# Side-chain changes in an antibody Fv directed at an archaeal Roadblock/LAMTOR2 protein

The target is a Roadblock/LAMTOR2 domain-containing protein from Archaea.

Target sequence: MRGEIVSEIASVEGVLWSAITSNEGFVEEVRGAPAKFLESTASLLPTMIESVGPILSNVNLGEQNMVTIIGENGSIAISRINLQYSLVTQMDEGANLGLIRRFMSESVDRLRPIMN

Starting Fv, numbered sequentially along each chain: VH: QVQLQQSDAELVKPGASVKISCKASGYSLYSDEIHWVKQKPEQGLEWIGYILSVDNEIKYNEKFKGKATLTADKSSSTAYMQLNSLTSEDSAVYFCKMFPPQYWGQGTTLTVSS VL: DIVMTQSQKFMSTSLGNRVSVTCKASQNVRPMFAWFQQKPGQSPKTLIYSIDLRASGVPDRFTGSGSGTDFTLTINNVQSEDLAEYFCQQGLNDPFTFGGGTKLEIK

A model of the two together, with the target as the first chain:
């Protein structure tokens, strides 16, 4: 089930929360300690998608696969599941980004056939 | 589908260096990790390291630091592994492997002979 | 380093049977776990990744299962082309270690 997939990601050391969001900004599943950051992140997702698409097209990088935003106190990673949904994970500064990147990629492969 | 095409078998002398290539076709090498794996007869598989060319992230198995150097050429979708100061212990089949998704190259046999 | 142990080095079976190959990790690696098939004289081929996801083009008679440390590759209706060595690998923490392999023989 999709909730178990998200829960496994949220259980990784350094992950604060993970969620499935619609690309229109609605939260479908969430696990971990999302607090107020989830709502603000989800509400910005449509704008990010609209901005990133033209950039990728202009430099011939193809479709958005993953966006990683690195701040002073942690990171947010956003992976495209399909045209309607994205997987979002917030991490603290101690998290293993390589692991989370690989984990989210495989999780997207598991989610895609069960998300409409 | 992704195909990873590796360079031809090499026969080299001890102390030399060799550079093995791994070219992706039908897929961009840029945003995926290219891993390298060593296989000696009867000794199984050893992970050497990976390169992710989009942000120049390179990780090595500590065992292969100084032995292997990983690079990539984004314009040709080719990853490279250079092996230095070759000895007979370096004779093996070397594979590149994409991860994720997980596709393997055909292998490059390296023979180091005195 | 995470040690991956395949306790059976050799297995023998007959066409049509079901066989299970096992792998044990020295610590929890869930879900970063994969199975590879290597036929004689060939490079490895990915069969299963993320414990139970079948790679593209792999027949559905190959299934993966496992917990965090104990993993099983099940081959149903064994075919002659399944003559190969099977390796597990964890992808959780570098170095990304492999099991020692299990050679499957078919009578």
């Amino acid at each position: 089930m999709r909730g178990e997939i998200v829960s496994e990601i949220a259980s990784v050391e350094g992950v604060l929360w993970s969620a499935i969001t619609s690309n229109e900004g609605f939260v479908e599943e969430v696990r971990g300690a999302p607090a107020k950051f989830l709502e603000s992140t989800a509400s910005l997702l449509p704008t990010m998608i609209e901005s990133v698409g033209p950039i990728l097209s202009n430099v011939n990088l193809g479709e958005q696969n993953m966006v990683t935003i690195i701040g002073e106190n942690g990171s947010i990673a956003i992976s495209r599941i399909n045209l309607q949904y994205s997987l979002v994970t917030q991490m603290d500064e101690g998290a293993n980004l390589g692991l989370i990147r690989r984990f989210m990629s495989e999780s997207v492969d598991r989610l895609r056939p069960i998300m409409n | 589908q992704v195909q990873l095409q590796q360079s031809d078998a090499e026969l080299v002398k001890p102390g030399a260096s060799v550079k093995i290539s791994c070219k992706a076709s039908g897929y961009s090498l840029y945003s995926d990790e290219i891993h390298w794996v060593k296989q000696k007869p009867e000794q199984g598989l050893e992970w050497i390291g990976y390169i992710l060319s989009v942000d120049n992230e390179i990780k090595y198995n500590e065992k292969f630091k100084g032995k292997a150097t990983l690079t990539a050429d984004k314009s040709s979708s080719t990853a490279y592994m250079q092996l230095n100061s070759l000895t007979s212990e370096d004779s093996a089949v070397y594979f590149c492997k994409m991860f994720p998704p997980q596709y393997w190259g055909q292998g490059t046999t390296l023979t180091v002979s005195s | 380093d995470i040690v991956m142990t395949q306790s059976q080095k050799f297995m023998s079976t007959s066409l049509g049977n079901r066989v299970s190959v096992t792998c044990k990790a020295s610590q929890n690696v869930r879900p970063m776990f994969a199975w590879f098939q290597q036929k004689p004289g060939q490079s490895p081929k990915t069969l299963i990744y993320s414990i139970d996801l079948r790679a593209s083009g792999v027949p559905d008679r190959f299934t993966g299962s496992g917990s965090g440390t104990d993993f099983t590759l099940t081959i149903n209706n064994v075919q002659s082309e399944d003559l190969a060595e099977y390796f597990c690998q964890q992808g959780l923490n570098d170095p990304f270690t492999f099991g020692g392999g299990t050679k499957l023989e078919i009578k």

All structures and effects on binding described here are computational predictions, not measurements.

## 1. Light Tyr49Pro

Light Tyr49Pro is predicted to destabilize the complex severely. In the parent, the best design so far, this framework tyrosine lies against target Glu106 and Asp109 and hydrogen-bonds to Asp109. Proline has neither its reach nor its hydroxyl and may distort the backbone, which could explain why the candidate cannot be placed reliably on the target.

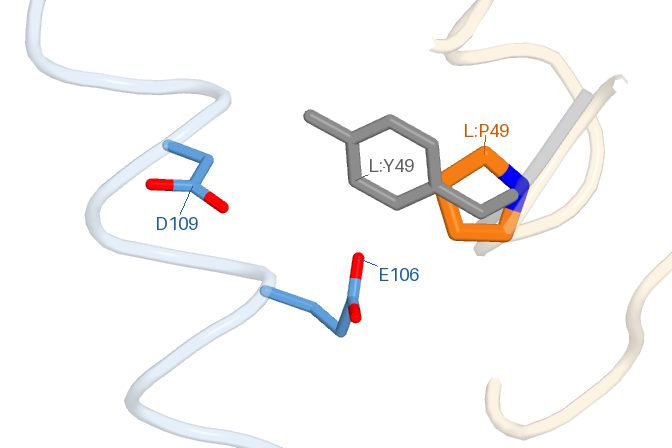
Light Tyr49Pro beside target Glu106 and Asp109, with the old side chain in gray, the new in orange and the target's residues in blue. These views use one predicted model apiece and draw its polar contacts as dashes; the text counts only contacts that most of the models share.

## 2. Heavy Pro100Tyr, light Tyr49Ile and Asp52Asn

With heavy Pro100Tyr and light Tyr49Ile and Asp52Asn, computed binding goes down sharply. The parent's heavy Pro100, in CDR-H3, rests against target Arg102 and Ser105, while light Asp52, in CDR-L2, forms a salt bridge with target Arg110. The candidate enlarges the first, neutralizes the second and removes the hydroxyl at light 49. Its binding mode is uncertain, and the three effects cannot be separated.

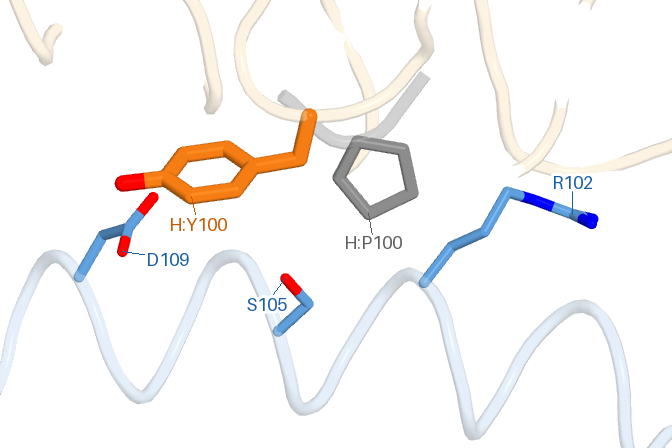
Heavy Pro100Tyr, superimposed on the parent's pose, with target Arg102, Ser105 and Asp109.

## 3. Light Tyr49Arg and Leu53Gln

The candidate carrying light Tyr49Arg and Leu53Gln is predicted to bind far more weakly. Arginine might seem suited to target Glu106 and Asp109, but it lacks the tyrosine's aromatic ring, and glutamine replaces a CDR-L2 leucine that lies along target Arg110. No dependable arrangement emerges, suggesting that complementary charge does not make up for these losses.

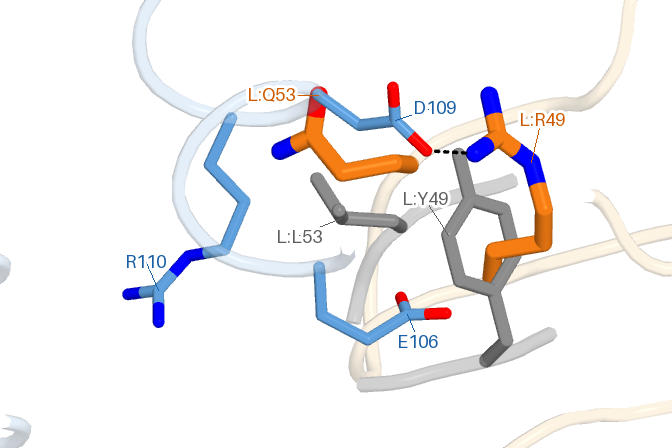
Light Tyr49Arg and Leu53Gln with target Glu106, Asp109 and Arg110.

## 4. Heavy Tyr50Val

Heavy Tyr50Val leaves computed binding essentially unchanged. This CDR-H2 tyrosine only grazes target Arg102, and valine makes no lasting contact, so the ring appears dispensable. Elsewhere, heavy Phe99 reaches target Glu106 and light Gly91 forms a backbone hydrogen bond with target Arg102, without net benefit. The starting design remains the parent.

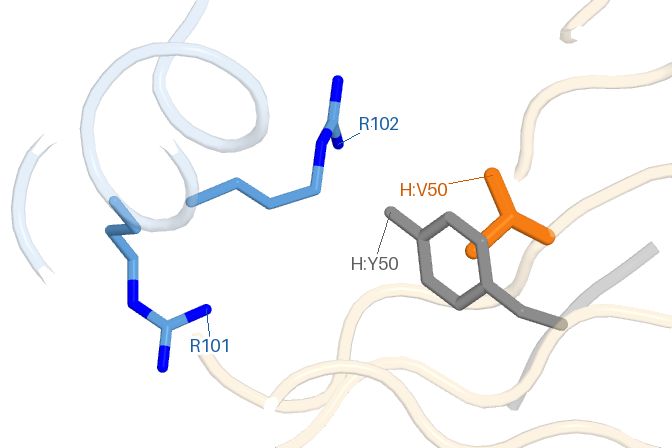
Heavy Tyr50Val near target Arg101 and Arg102.

## 5. Heavy Glu57Asp and light Leu53Gln

The modelled interface deteriorates greatly with heavy Glu57Asp and light Leu53Gln, and the Fv's position becomes uncertain. Heavy Glu57, in CDR-H2, only just reaches target Arg101, and aspartate is shorter still. Light Leu53Gln again replaces a nonpolar neighbour of target Arg110, but without a test of it alone, its share of the loss is unknown.

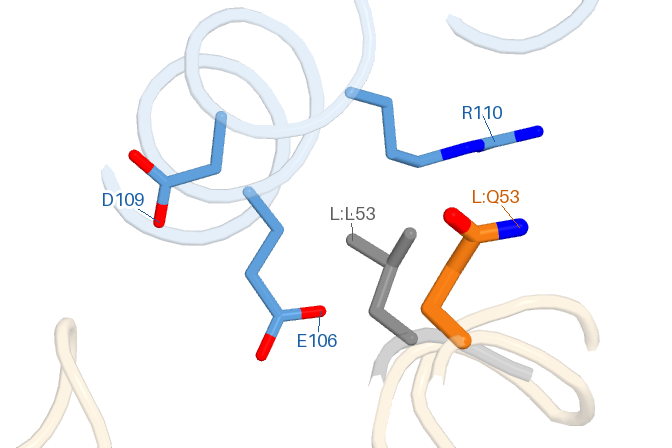
Light Leu53Gln with target Glu106, Asp109 and Arg110.

## 6. Heavy Phe99Tyr

Heavy Phe99Tyr is expected to enhance affinity. The CDR-H3 ring stays against target Arg102 and now also meets target Glu106, forming a hydrogen bond with it. The added hydroxyl is the likely source of the gain, since it supplies a donor for the carboxylate while preserving the aromatic surface. This candidate becomes the parent.

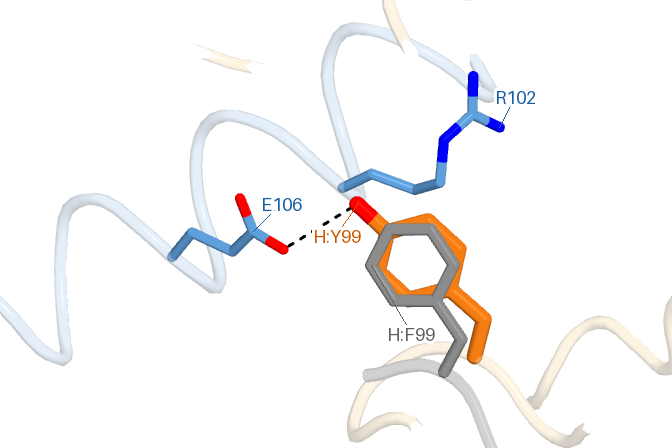
Heavy Phe99Tyr with target Arg102 and Glu106.

## 7. Heavy Tyr99Glu and light Ser50Arg

Together, heavy Tyr99Glu and light Ser50Arg are predicted to destabilize the complex strongly, leaving its geometry unresolved. Light Ser50, in CDR-L2, sits against target Glu106 and makes hydrogen bonds to target Arg110, one involving backbone. Arginine there plausibly crowds the site and repels Arg110, while glutamate at heavy 99 would face the like-charged Glu106.

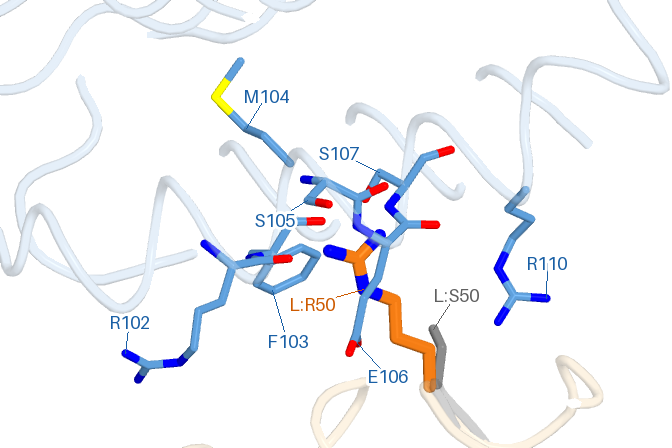
Light Ser50Arg, superimposed on the parent's pose, with the target segment from Arg102 to Ser107 and with Arg110.

## 8. Heavy Leu52Gln, Lys59Thr and Tyr99Glu

Computed binding goes down with heavy Leu52Gln, Lys59Thr and Tyr99Glu. Heavy Glu99 still touches target Arg102, but the hydrogen bond to target Glu106 gives way to two nearby negative charges. This probably matters most, because the CDR-H2 changes are peripheral: heavy 52 skims the target as either residue, and heavy 59 makes no lasting contact. Added contacts elsewhere, including heavy Val54 with target Arg101, do not compensate.

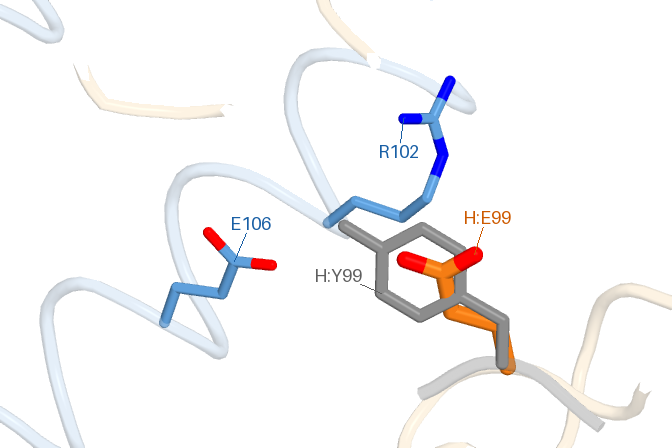
Heavy Tyr99Glu with target Arg102 and Glu106.

## 9. Heavy Tyr99Arg and light Leu92Ile

Heavy Tyr99Arg with light Leu92Ile is expected to reduce affinity substantially. Heavy Arg99 remains beside target Arg102 and forms no salt bridge with target Glu106. In CDR-L3, isoleucine only brushes target Leu99, which leucine contacted fully, and light Met32 shifts from that residue toward Glu106. The lost hydrogen bond and poorer hydrophobic packing may both contribute.

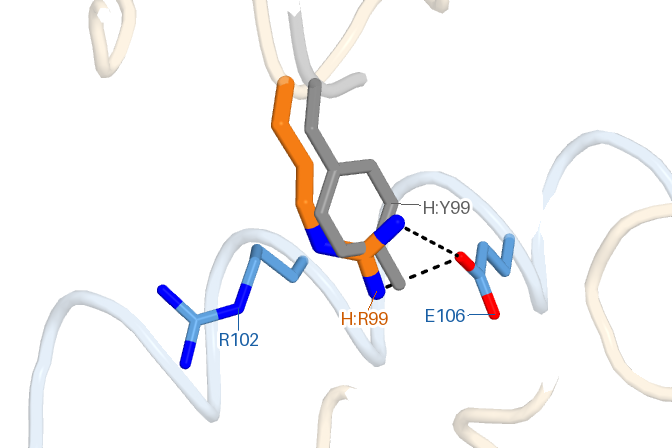
Heavy Tyr99Arg with target Arg102 and Glu106.

## 10. Heavy Tyr99Asp and Pro100His

With heavy Tyr99Asp and Pro100His, the Fv is predicted to bind much more weakly and has no well-defined placement. Aspartate removes the ring and brings a negative charge toward target Glu106. Histidine replaces the compact proline next to target Arg102 and Ser105, and may also alter the shape of CDR-H3.

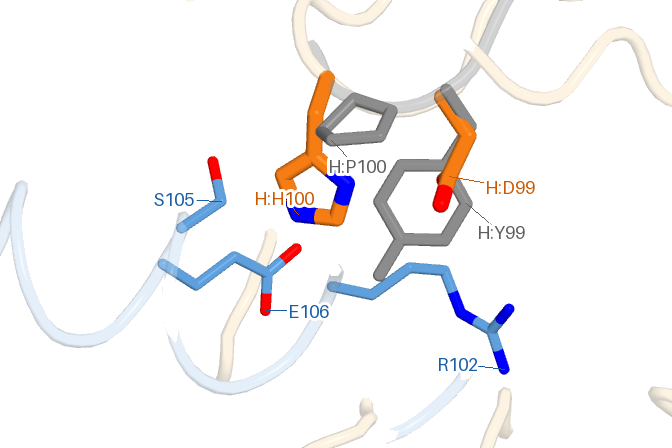
Heavy Tyr99Asp and Pro100His, superimposed on the parent's pose, with target Arg102, Ser105 and Glu106.

## 11. Light Ser50Lys and Asp52Lys

Light Ser50Lys and Asp52Lys make the modelled interface deteriorate drastically. Both original residues engage target Arg110, one through hydrogen bonds and the other through a salt bridge. Two lysines would put positive charges around that arginine, a likely reason why no credible complex is obtained.

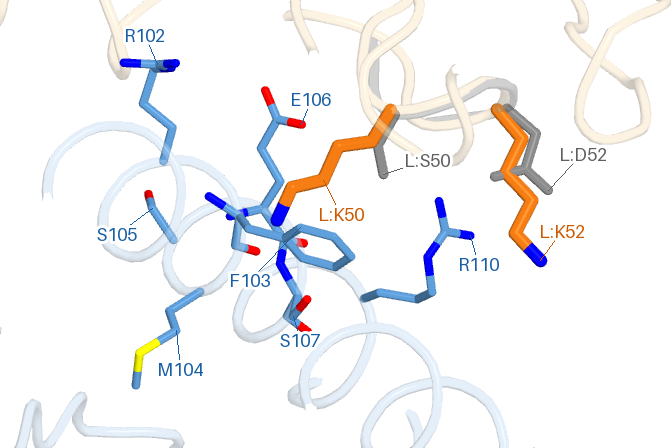
Light Ser50Lys and Asp52Lys, superimposed on the parent's pose, with target Arg110 and the segment from Arg102 to Ser107.

## 12. Heavy Leu52Tyr and light Leu92Phe

The combination of heavy Leu52Tyr and light Leu92Phe is predicted to stabilize the complex. Tyrosine makes full contact with target Arg101, which leucine scarcely reached, and phenylalanine keeps the hydrophobic contact with target Leu99. Heavy Glu33 and Glu57 gain salt bridges to Arg101 relative to the parent, and heavy Tyr30 meets target Leu61. The new tyrosine may help position the arginine between these acids, although neither change is tested alone. Both are carried forward.

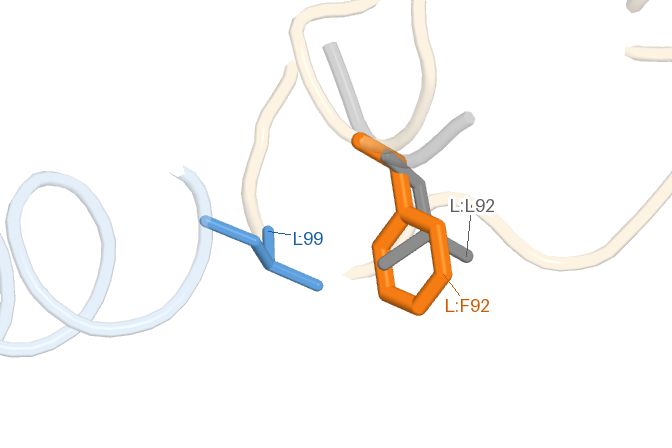
Light Leu92Phe with target Leu99.

## 13. Heavy Tyr52Trp and Glu57Asp, light Arg30Asn

Heavy Tyr52Trp and Glu57Asp, combined with light Arg30Asn, are expected to reduce affinity. Tryptophan preserves the contact with target Arg101, but the shorter aspartate loses its salt bridge to that residue. In CDR-L1, asparagine exchanges packing and a salt bridge with target Glu8 for a hydrogen bond. Heavy Tyr30 also leaves target Leu61, so the decline may reflect several losses together.

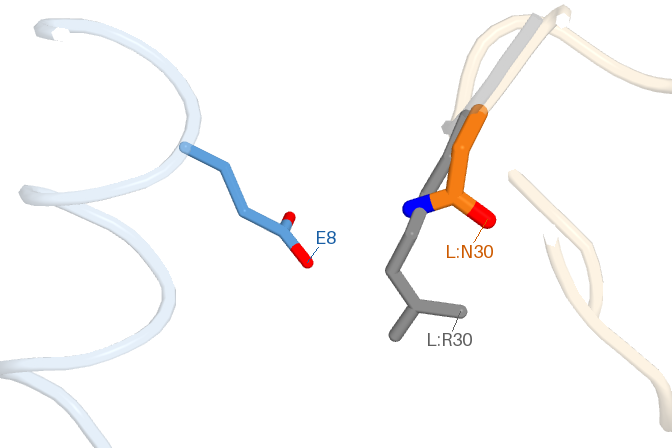
Light Arg30Asn with target Glu8.

## 14. Heavy Pro100Gly, light Tyr49Arg and Ser50Arg

Computed binding goes down steeply with heavy Pro100Gly and light Tyr49Arg and Ser50Arg, and the orientation is unreliable. Heavy Pro100 only grazes target Ser105 in this parent, though glycine could loosen the loop. The arginines replace hydrogen-bonding partners of target Asp109 and Arg110, and probably fit poorly beside the positively charged Arg110.

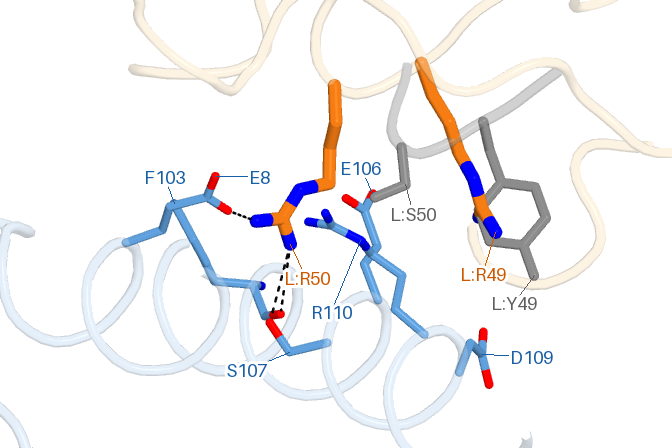
Light Tyr49Arg and Ser50Arg with target residues including Glu106, Asp109 and Arg110.

## 15. Light Met32Leu and Gly91Thr

The modelled interface improves with light Met32Leu and Gly91Thr. In CDR-L3, glycine lay at the margin of target Leu99 and Arg102, whereas threonine makes a backbone hydrogen bond with Arg102. In CDR-L1, leucine keeps methionine's contacts with target Arg102 and Glu106, though not with Phe103. The hydrogen bond also appeared in candidate 4 without benefit, so reduced flexibility at these positions may be part of the explanation. This candidate is the new parent.

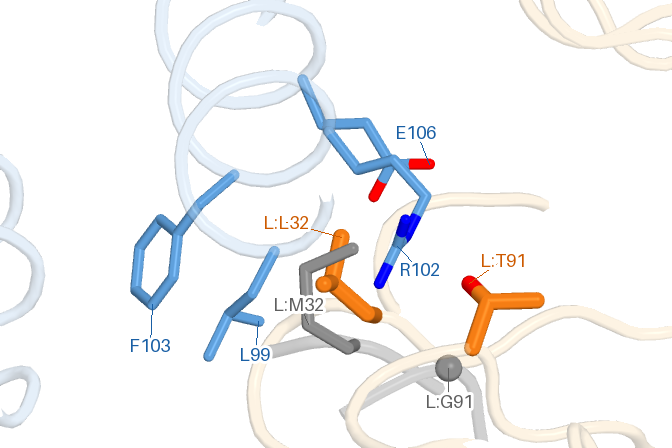
Light Met32Leu and Gly91Thr with target Leu99, Arg102, Phe103 and Glu106.

## 16. Light Arg30Phe, Pro31Ile and Phe33Leu

With light Arg30Phe, Pro31Ile and Phe33Leu, all in CDR-L1, the Fv is predicted to bind more tightly. Light Phe30 gives up the salt bridge with target Glu8 but lies against both Glu8 and Phe103. Where proline met only Phe103, light Ile31 also reaches target Glu106, Ser107 and Arg110. Light Ser50 gains packing with Arg110, while light 33 has no persistent target contact before or after. Broader nonpolar coverage apparently outweighs the lost ion pair, and all three changes pass to the parent.

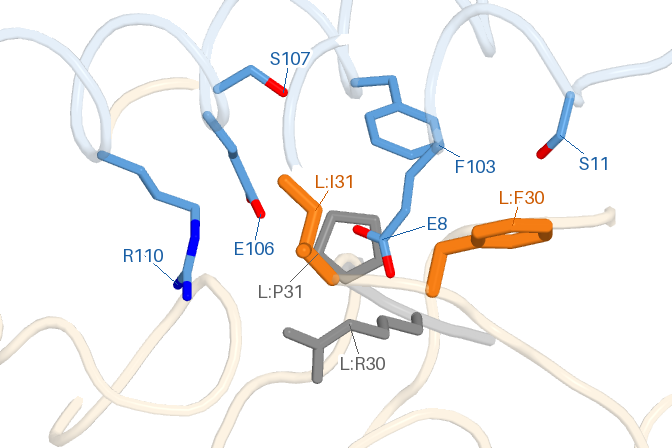
Light Arg30Phe and Pro31Ile with target Glu8, Ser11, Phe103, Glu106, Ser107 and Arg110.

## 17. Heavy Tyr99Phe and light Ser50Asp

Heavy Tyr99Phe with light Ser50Asp is predicted to destabilize the complex considerably. Phenylalanine touches target Arg102 and Glu106 but cannot donate the hydrogen bond. Light Asp50 sets its charge close to Glu106 and retains only the backbone hydrogen bond with target Arg110. Light Ile31 loses Arg110 and light Tyr49 loses Glu106, consistent with Glu106 being deprived of a donor and repelled at the same time.

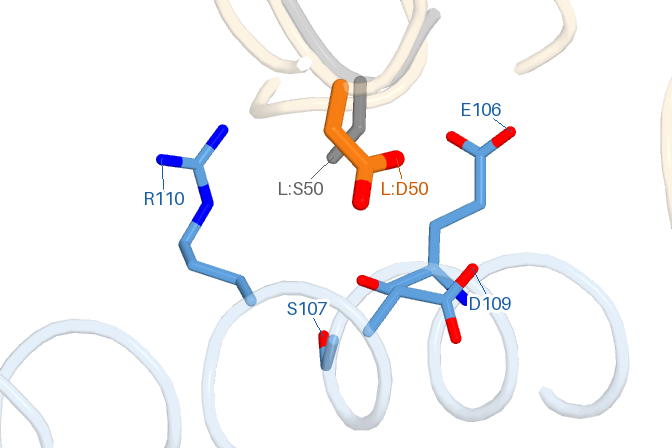
Light Ser50Asp with target Glu106, Ser107, Asp109 and Arg110.

## What the target asks of a binder

Candidate 16 is the best overall, with a confidently modelled interface, and is predicted to bind far more tightly than the starting Fv. It carries heavy Leu52Tyr and Phe99Tyr, and light Arg30Phe, Pro31Ile, Met32Leu, Phe33Leu, Gly91Thr and Leu92Phe.

Final sequence: VH: QVQLQQSDAELVKPGASVKISCKASGYSLYSDEIHWVKQKPEQGLEWIGYIYSVDNEIKYNEKFKGKATLTADKSSSTAYMQLNSLTSEDSAVYFCKMYPPQYWGQGTTLTVSS VL: DIVMTQSQKFMSTSLGNRVSVTCKASQNVFILLAWFQQKPGQSPKTLIYSIDLRASGVPDRFTGSGSGTDFTLTINNVQSEDLAEYFCQQTFNDPFTFGGGTKLEIK

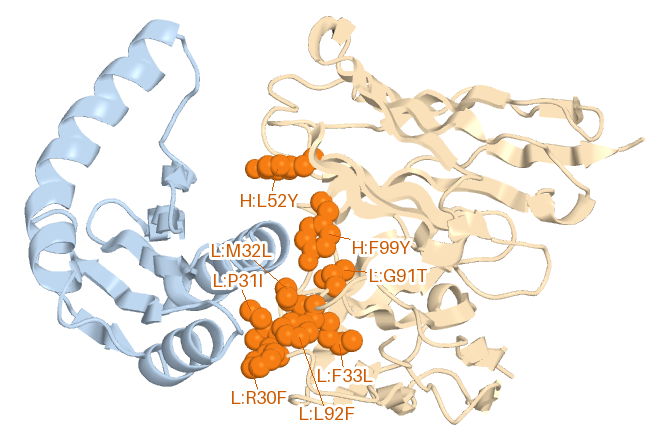
The final complex, with the target in pale blue, the Fv in pale orange and side chains that differ from the start as orange spheres.

The interface centres on the target's helical stretch from Leu99 to Arg110. At its arginines, the predictions favor acids backed by aromatic or aliphatic packing. Heavy Glu33, Glu57 and Tyr52 engage target Arg101. Heavy Glu33 and Tyr99, light Phe96 and a backbone hydrogen bond from light Thr91 engage target Arg102. Light Asp52, Leu53 and the small Ser50 surround target Arg110.

At target Glu106 and Asp109, the predictions favor neutral donors, namely the tyrosines at heavy 99 and light 49, each supported by a single-change comparison. Around target Leu99 and Phe103, they favor hydrophobic side chains at light 30, 31, 32 and 92, although this evidence comes from combined changes.

The predictions argue against replacing light Tyr49, placing either charge at heavy 99 or light 50, or removing the acid at light 52. Candidates that alter heavy Pro100 or light Leu53, or shorten heavy Glu57, also fare poorly, always alongside other changes. Although this surface is highly charged, shape and neutral hydrogen bonds appear to serve it better than additional charge.